# Mutations in a nanobody against a Tfx family DNA-binding protein

Target, a Tfx family DNA-binding protein or one domain of it: MNLFLTPKQLEILKLRHDGKTQREIAMLLGTTRENVSIVEKRARENVRKAKKTLDAYERIMAVEINLRGINDVVKIPKAVFKEADAISIKVAHSATDILELIESHIEEHGRAPEKAFVLKSGAIIFE

Starting nanobody, numbered sequentially rather than by an antibody scheme: DVQLQASGGGSVQAGGSLRLSCVASQNGVISSFAGWYRQVPGSQRERVALIIEDDIEYAGSVEGRFTISRDNAKNSIYLQMNNLKPEDSAVYYCRAFFGRFYWGQGTQVTVSS

Predicted starting complex, target first:
Amino acid sequence: MNLFLTPKQLEILKLRHDGKTQREIAMLLGTTRENVSIVEKRARENVRKAKKTLDAYERIMAVEINLRGINDVVKIPKAVFKEADAISIKVAHSATDILELIESHIEEHGRAPEKAFVLKSGAIIFE
Amino acid sequence: DVQLQASGGGSVQAGGSLRLSCVASQNGVISSFAGWYRQVPGSQRERVALIIEDDIEYAGSVEGRFTISRDNAKNSIYLQMNNLKPEDSAVYYCRAFFGRFYWGQGTQVTVSS
């Protein structure tokens, strides 16, 4: 199996998930706690990098919808559904759900969203 | 300050009718997204009827019995509830989107057997 994690890295992460301390793992594997700590750190860095890579890829593959020119945010759900239908993506949100996401965006950023990204999963991200 | 005022609740026997009203404090509040939700104690509020722009949606349990309408000149929405059943007993709330969501105060509907 080809992974970004080495077999040792995967083994240590599994033991940590199971509740073992680094000292317990060192005893189980016949090594030092310091070595377990180094391997675990490298394993977690590899996981973080893989997650960031997947996030970047998913955004590249998302369909961007320009929301500028929509003067009433209540019209945004229909615009999103129309654009998603055109590319055969089923949006995973109701119109009301989309408005709740928009409400949260306005609260966080102080303005209506200017773009929507429709992911292949049907999820929506506003910017 | 936006306010929604719901009224028209009451007690009625099964098979009866009630008409709920919700009046907005400002023009435009109910013009784009507005509707009715209901809640029984211990449950989440559930959608009853919505007007989203010109489209109307009903919960399956009320379709054919309830009718939502809007009067923009009076800043009001209404819910005509016919053939009421005991399971329709709940606190009814109006809701609108006007830059954000607003809820009205509840009005109690009680349907006796």

Every structure and outcome here is computed, and none rests on a binding measurement.

## E53D

The nanobody's E53, in CDR2, only grazes target V74 and K75. What does shortening it to aspartate do?

Result: The predicted effect is positive, and this candidate becomes the best design so far. D53 lies against target K75 and forms a salt bridge with it. The shorter side chain probably holds its negative charge in a better position beside the lysine.

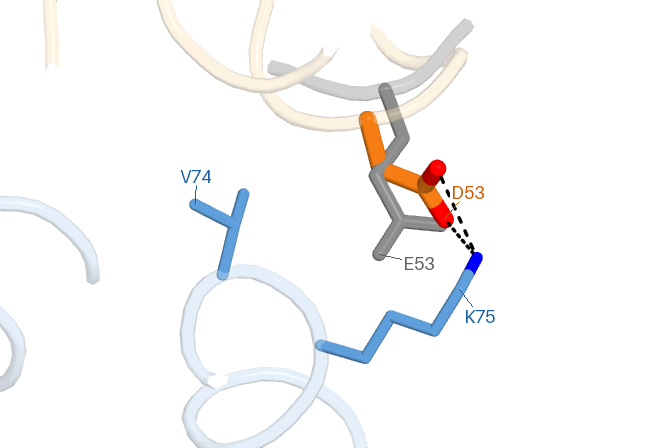
E53D near V74 and K75, with the old side chain gray, the new one orange and target residues blue. Throughout, dashed lines are the polar contacts of just the one model drawn; the text follows the consensus of the predictions, so the two can differ.

## F33Y

In CDR1, F33 rests against target V74 and L99. How does its ring fare with a hydroxyl added?

Result: The mutation is predicted to be neutral and is not kept. Y33 retains both contacts and also touches and hydrogen-bonds to target T96. The new bond may only repay the cost of taking the hydroxyl out of water.

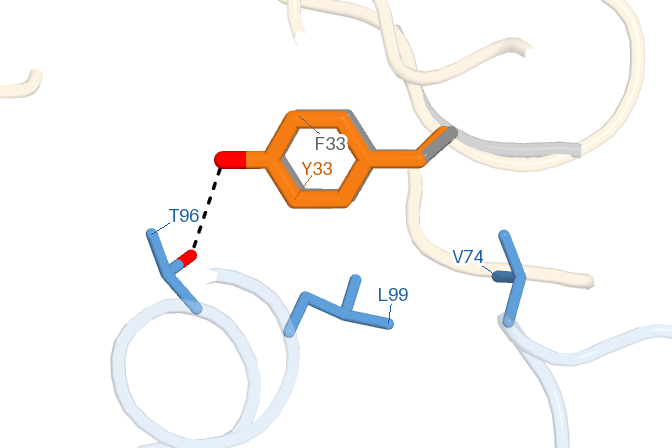
F33Y beside target V74, T96 and L99.

## F101E

F101, in CDR3, lies across target L99, E100 and E103, and its backbone hydrogen-bonds to E103. What happens with glutamate here?

Result: By the model, this candidate is much less likely to bind. No reliable bound structure emerges. The mutation removes a broad nonpolar surface and probably brings a negative charge up against the target's glutamates.

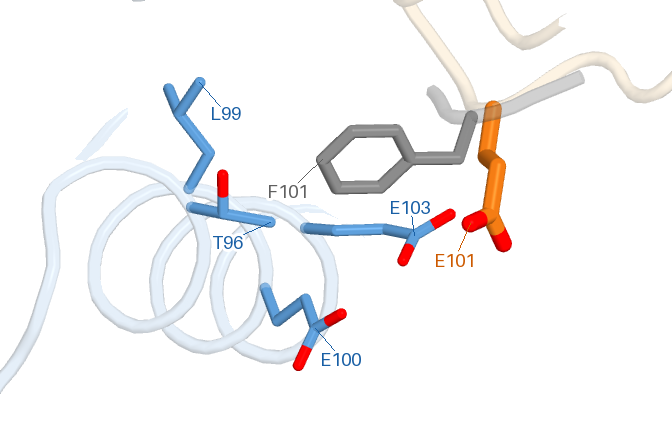
F101E overlaid on the earlier pose, with target L99, E100 and E103.

## F33W

What if tryptophan replaces F33, the ring against target V74 and L99?

Result: The predicted effect is negative. W33 keeps those contacts and reaches target T96, so lost contacts do not explain it. The larger ring system may fit less comfortably.

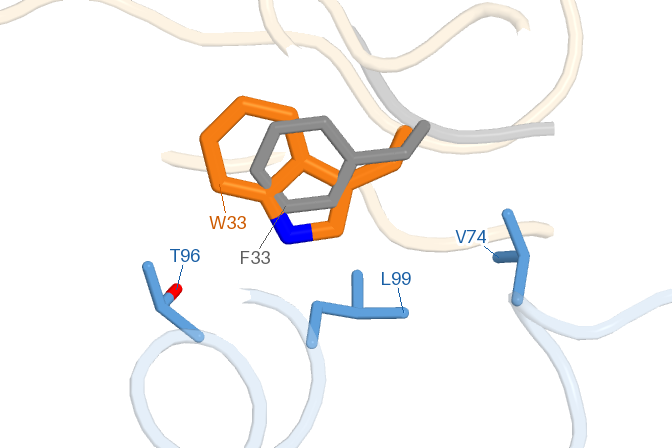
F33W with target V74, T96 and L99.

## F33L

How does leucine compare with F33 as a partner for target V74 and L99?

Result: It is predicted to be strongly deleterious. L33 merely brushes target V74, T96 and L99, and the nanobody's S32 loses its hydrogen bond to target D72. Leucine seems too small to fill the space that a flat ring covers.

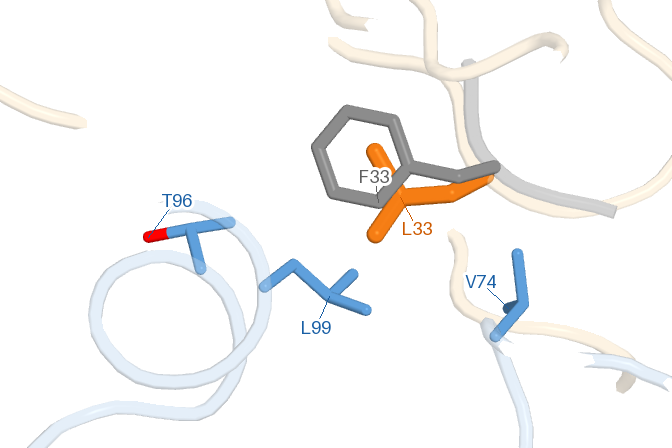
F33L near target V74, T96 and L99.

## F33Y, D53E and F98Y

F33 contacts target V74 and L99, D53 pairs with target K75, and F98 in CDR3 has no stable partner. What comes of two tyrosines and a return to glutamate?

Result: The predicted effect is neutral, so the best design so far stands. Y33 again hydrogen-bonds to target T96, while Y98 finds no lasting contact. E53 makes the salt bridge to target K75 here but also approaches the like charge of target D72. Gains and losses may cancel.

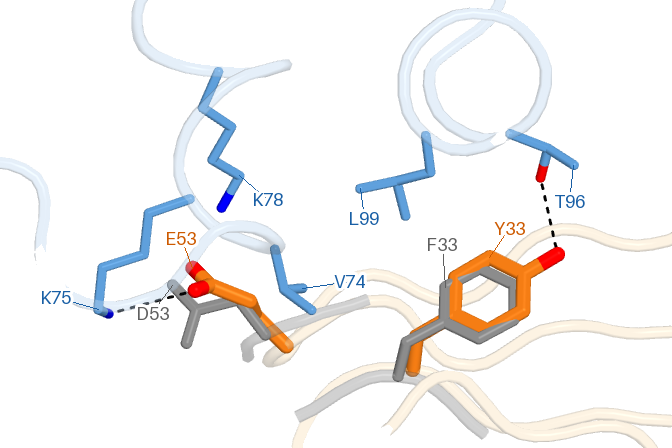
F33Y and D53E with target V74, K75, T96 and L99.

## L50F, D53R and F101L

L50 in CDR2 grazes target T96, D53 pairs with target K75, and F101 covers target L99, E100 and E103. What follows from adding one ring, reversing a charge and removing another ring?

Result: The predicted effect is strongly negative, and the model cannot place the nanobody with confidence. Arginine could repel target K75 and leucine could cover less surface, but their effects cannot be separated from that of L50F.

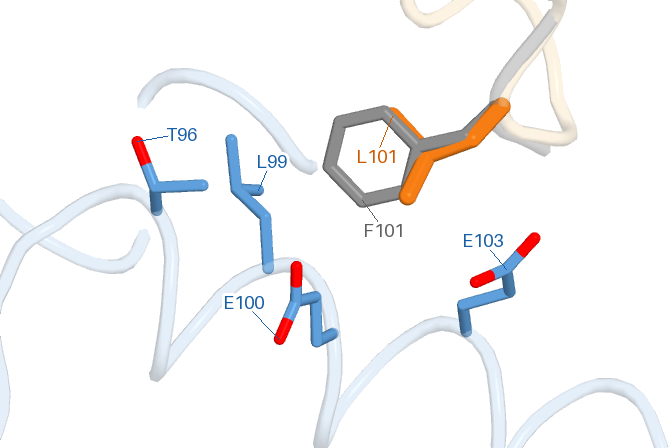
F101L overlaid on the earlier pose, with target L99, E100 and E103.

## F33R, R100Q and F101W

F33 and F101 both touch target L99, and R100 in CDR3 leans on target E103. How does the design respond to replacing them together?

Result: Binding becomes far less likely, by the model, with no dependable pose. Possible causes include putting a charge on a nonpolar patch, removing a positive charge near target E103, and crowding by tryptophan.

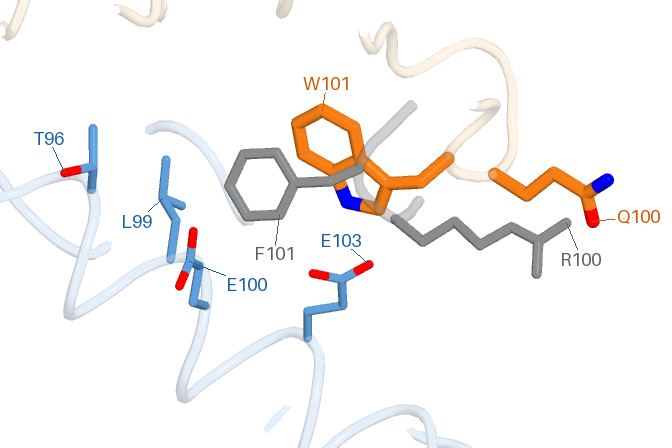
F101W and R100Q near target L99, E100 and E103.

## S32M, I52F and R95N

S32 in CDR1 touches target V74 and hydrogen-bonds to D72. I52 in CDR2 skims target V74, A95 and T96, and R95 in CDR3 forms a salt bridge with target E100. What do these replacements bring?

Result: The combination is predicted to be highly deleterious, and the bound arrangement is uncertain. Methionine lacks serine's hydroxyl, asparagine cannot form a salt bridge, and phenylalanine adds bulk. Any of these could contribute.

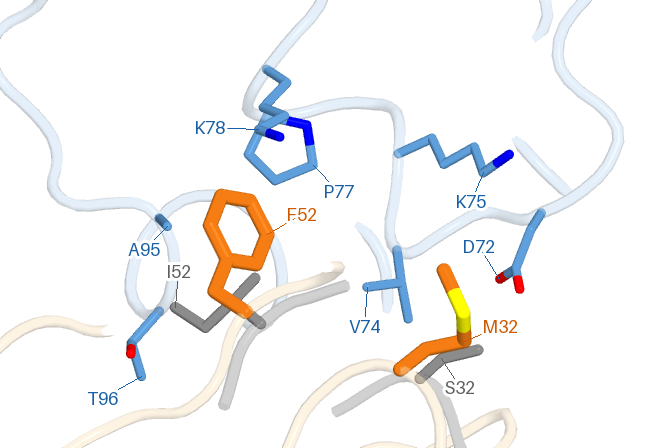
I52F and S32M with target D72, V74, A95 and T96.

## F33L, D53R and F101Y

F33 meets target V74 and L99, D53 meets target K75, and F101 spans target L99, E100 and E103. How do leucine, arginine and tyrosine perform in their places?

Result: The predicted effect is sharply negative, with no trustworthy complex. F33L is already costly alone, and R53 may repel target K75, so little can be learned about F101Y.

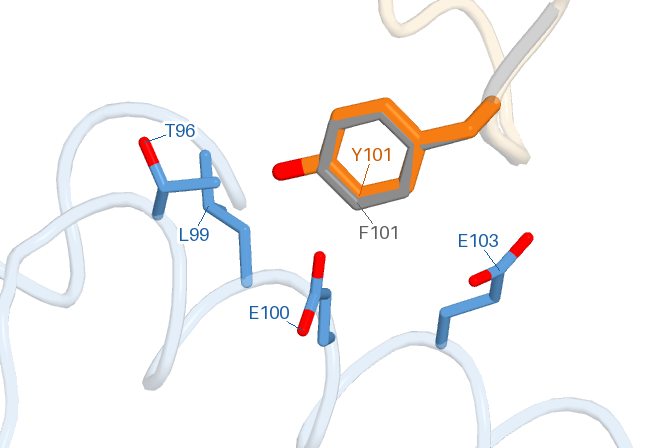
F101Y overlaid on the earlier pose, with target L99, E100 and E103.

## F97L

F97, in CDR3, sits against target V73 and V74. What does leucine do here?

Result: This candidate is much less likely to bind, by the model, which settles on no convincing pose. Leucine is also nonpolar, so the ring's size and shape probably matter against these valines.

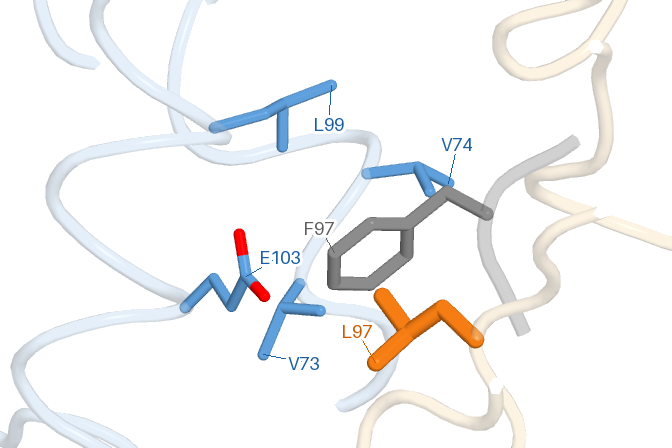
F97L beside target V73 and V74.

## S32L, L50N and F97W

S32 contacts target D72 and V74, L50 lightly touches target T96, and F97 lies on target V73 and V74. What is the effect of changing all three?

Result: It is predicted to be very deleterious. L32 still touches target V74 but loses the bond to D72, while N50 hydrogen-bonds to target T96. W97 meets target V74, E103 and I106 but leaves V73, and the nanobody's F33 loses target V74. Disturbed packing around the valines may outweigh the new contacts.

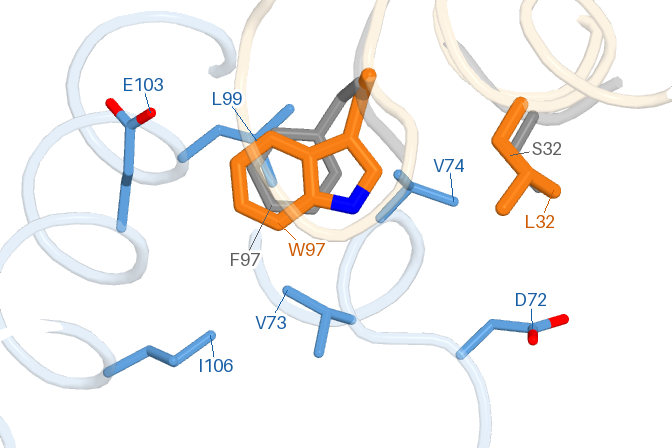
F97W and S32L with target D72, V73, V74, E103 and I106.

## F97K

How does lysine fare in place of F97, next to target V73 and V74?

Result: The predicted effect is strongly negative, and no pose is well supported. A flexible, charged side chain is probably a poor substitute for a ring on this nonpolar surface.

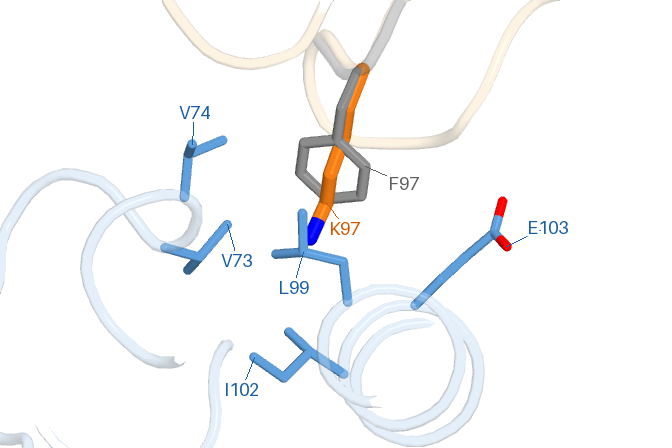
F97K overlaid on the earlier pose, with target V73, V74 and L99.

## I52Y, R100H and F101R

I52 skims target V74, A95 and T96, R100 rests on target E103, and F101 covers target L99, E100 and E103. What happens with two new rings and an arginine?

Result: By the model, the candidate is less likely to bind. The nanobody shifts, with Y52 against target A95, T96 and L99, and H100 just reaching target E107. R101 forms salt bridges with target E103 and E107 and hydrogen bonds to S104 and the backbone of E100. The nanobody's F33 moves onto target T96, E100 and E103, but it and S32 leave target V74, and the bond to target D72 breaks. The new polar contacts apparently do not make up for these losses.

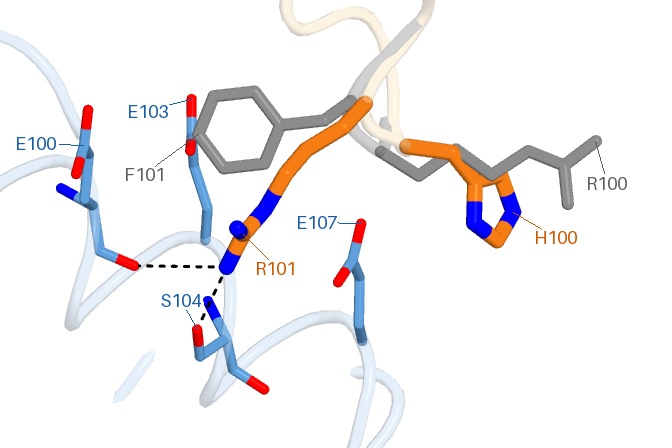
F101R and R100H near target E100, E103, S104 and E107, with the old binder overlaid on the new pose.

## F33W, I52F and F101T

F33 and F101 share target L99, while I52 grazes target V74, A95 and T96. What if the side chains at 33 and 52 grow and the one at 101 shrinks?

Result: The predicted effect is heavily negative, leaving no credible pose. F33W is unfavorable alone, and crowding at 52 or losing the ring at 101 may add to the cost.

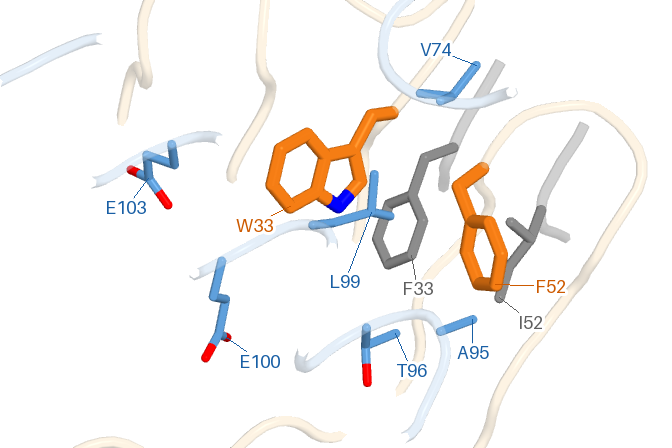
F33W and I52F with target V74, A95, T96 and L99.

## F33M, G99L and F101G

F33 and F101 contact target L99, and G99 in CDR3 brushes target I106. How does the design take methionine, leucine and glycine at positions 33, 99 and 101?

Result: These mutations are predicted to be strongly deleterious, and the nanobody's placement is unresolved. Losing both rings probably uncovers target L99, while moving the glycine may reshape CDR3.

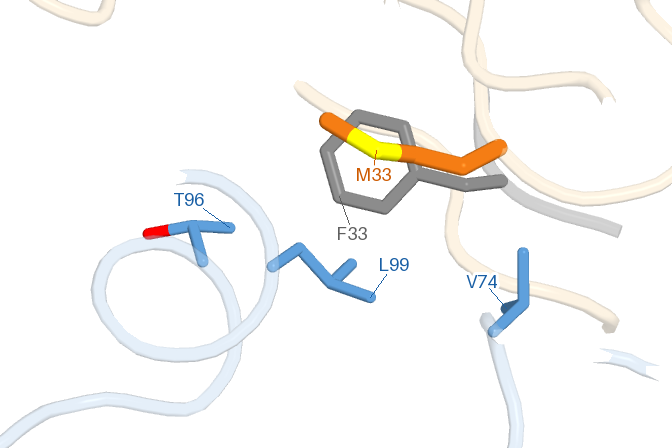
F33M near target V74, T96 and L99.

## I52L, G99Q and F101S

I52 lightly touches target V74, A95 and T96, G99 grazes target I106, and F101 covers target L99, E100 and E103. What do leucine and two polar residues do?

Result: Binding is far less likely, by the model, and no reliable complex forms. Serine probably cannot replace the ring's broad contact, though the other mutations may share the cost.

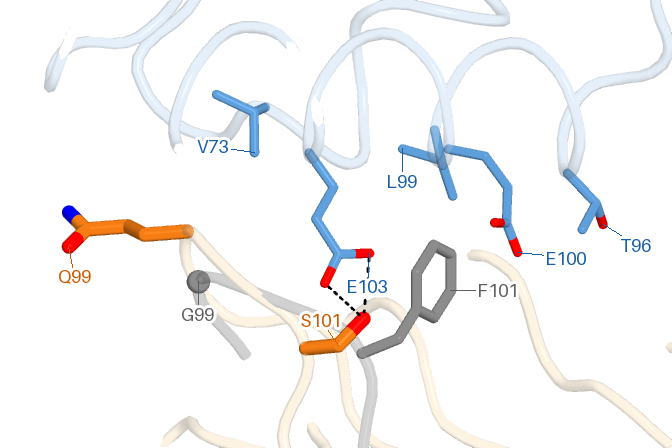
F101S and G99Q with target L99, E100 and E103.

## S32G, F33Y and F98Y

S32 touches target V74 and hydrogen-bonds to D72, F33 rests on target V74 and L99, and F98 has no stable partner. What comes of a glycine and two tyrosines?

Result: The predicted effect is positive, and all three mutations are kept. Y33 contacts target V74, T96 and L99 and hydrogen-bonds to T96. G32 only skims target V74 and lacks the bond to D72, Y98 makes no lasting contact, and the nanobody's F97 loses target V74. Glycine might let CDR1 seat Y33 better, but the contacts do not clearly explain the gain, and no candidate tests S32G alone.

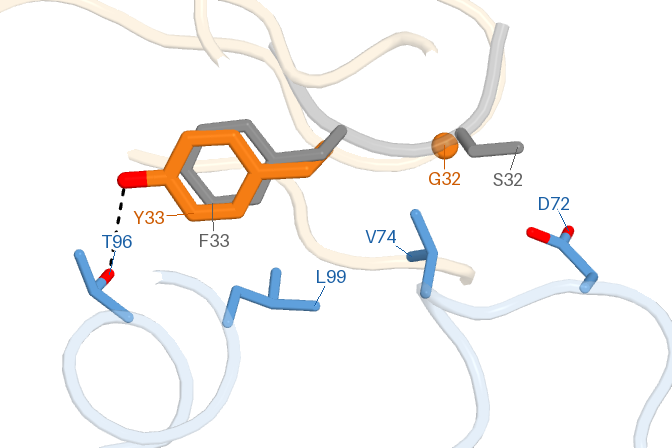
F33Y and S32G with target D72, V74, T96 and L99.

## What the predictions favor

The best design overall carries S32G, F33Y, E53D and F98Y. By the model, it is much more likely to bind than the starting nanobody, though confidence in its interface is only moderate.

Final sequence: DVQLQASGGGSVQAGGSLRLSCVASQNGVISGYAGWYRQVPGSQRERVALIIDDDIEYAGSVEGRFTISRDNAKNSIYLQMNNLKPEDSAVYYCRAFYGRFYWGQGTQVTVSS

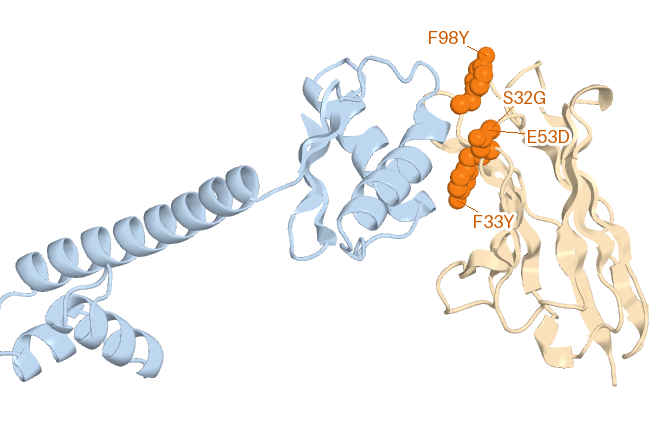
The final complex, with the target pale blue, the nanobody pale orange and the side chains that differ from the start as orange spheres.

The predictions favor aromatic rings on the target's helical surface. Nanobody position 33 takes tyrosine or phenylalanine against target V74 and L99, with tyrosine also bonding to target T96. F97 covers target V73, and F101 spans target L99, E100 and E103. Glycine at 32 works in company with Y33 and Y98.

Around these rings, the favored design matches charges: its D53 and D55 pair with target K75 and K78, its R95 pairs with target E100, and its R100 rests on target E103. Only position 53 among these is tested alone.

The predictions argue against leucine or tryptophan at 33, leucine or lysine at 97, and glutamate at 101. Every candidate that replaces F97 or F101 fares worse, though most carry other mutations too. Extra polar contacts do not appear to compensate for giving up the packing around target V73, V74 and L99.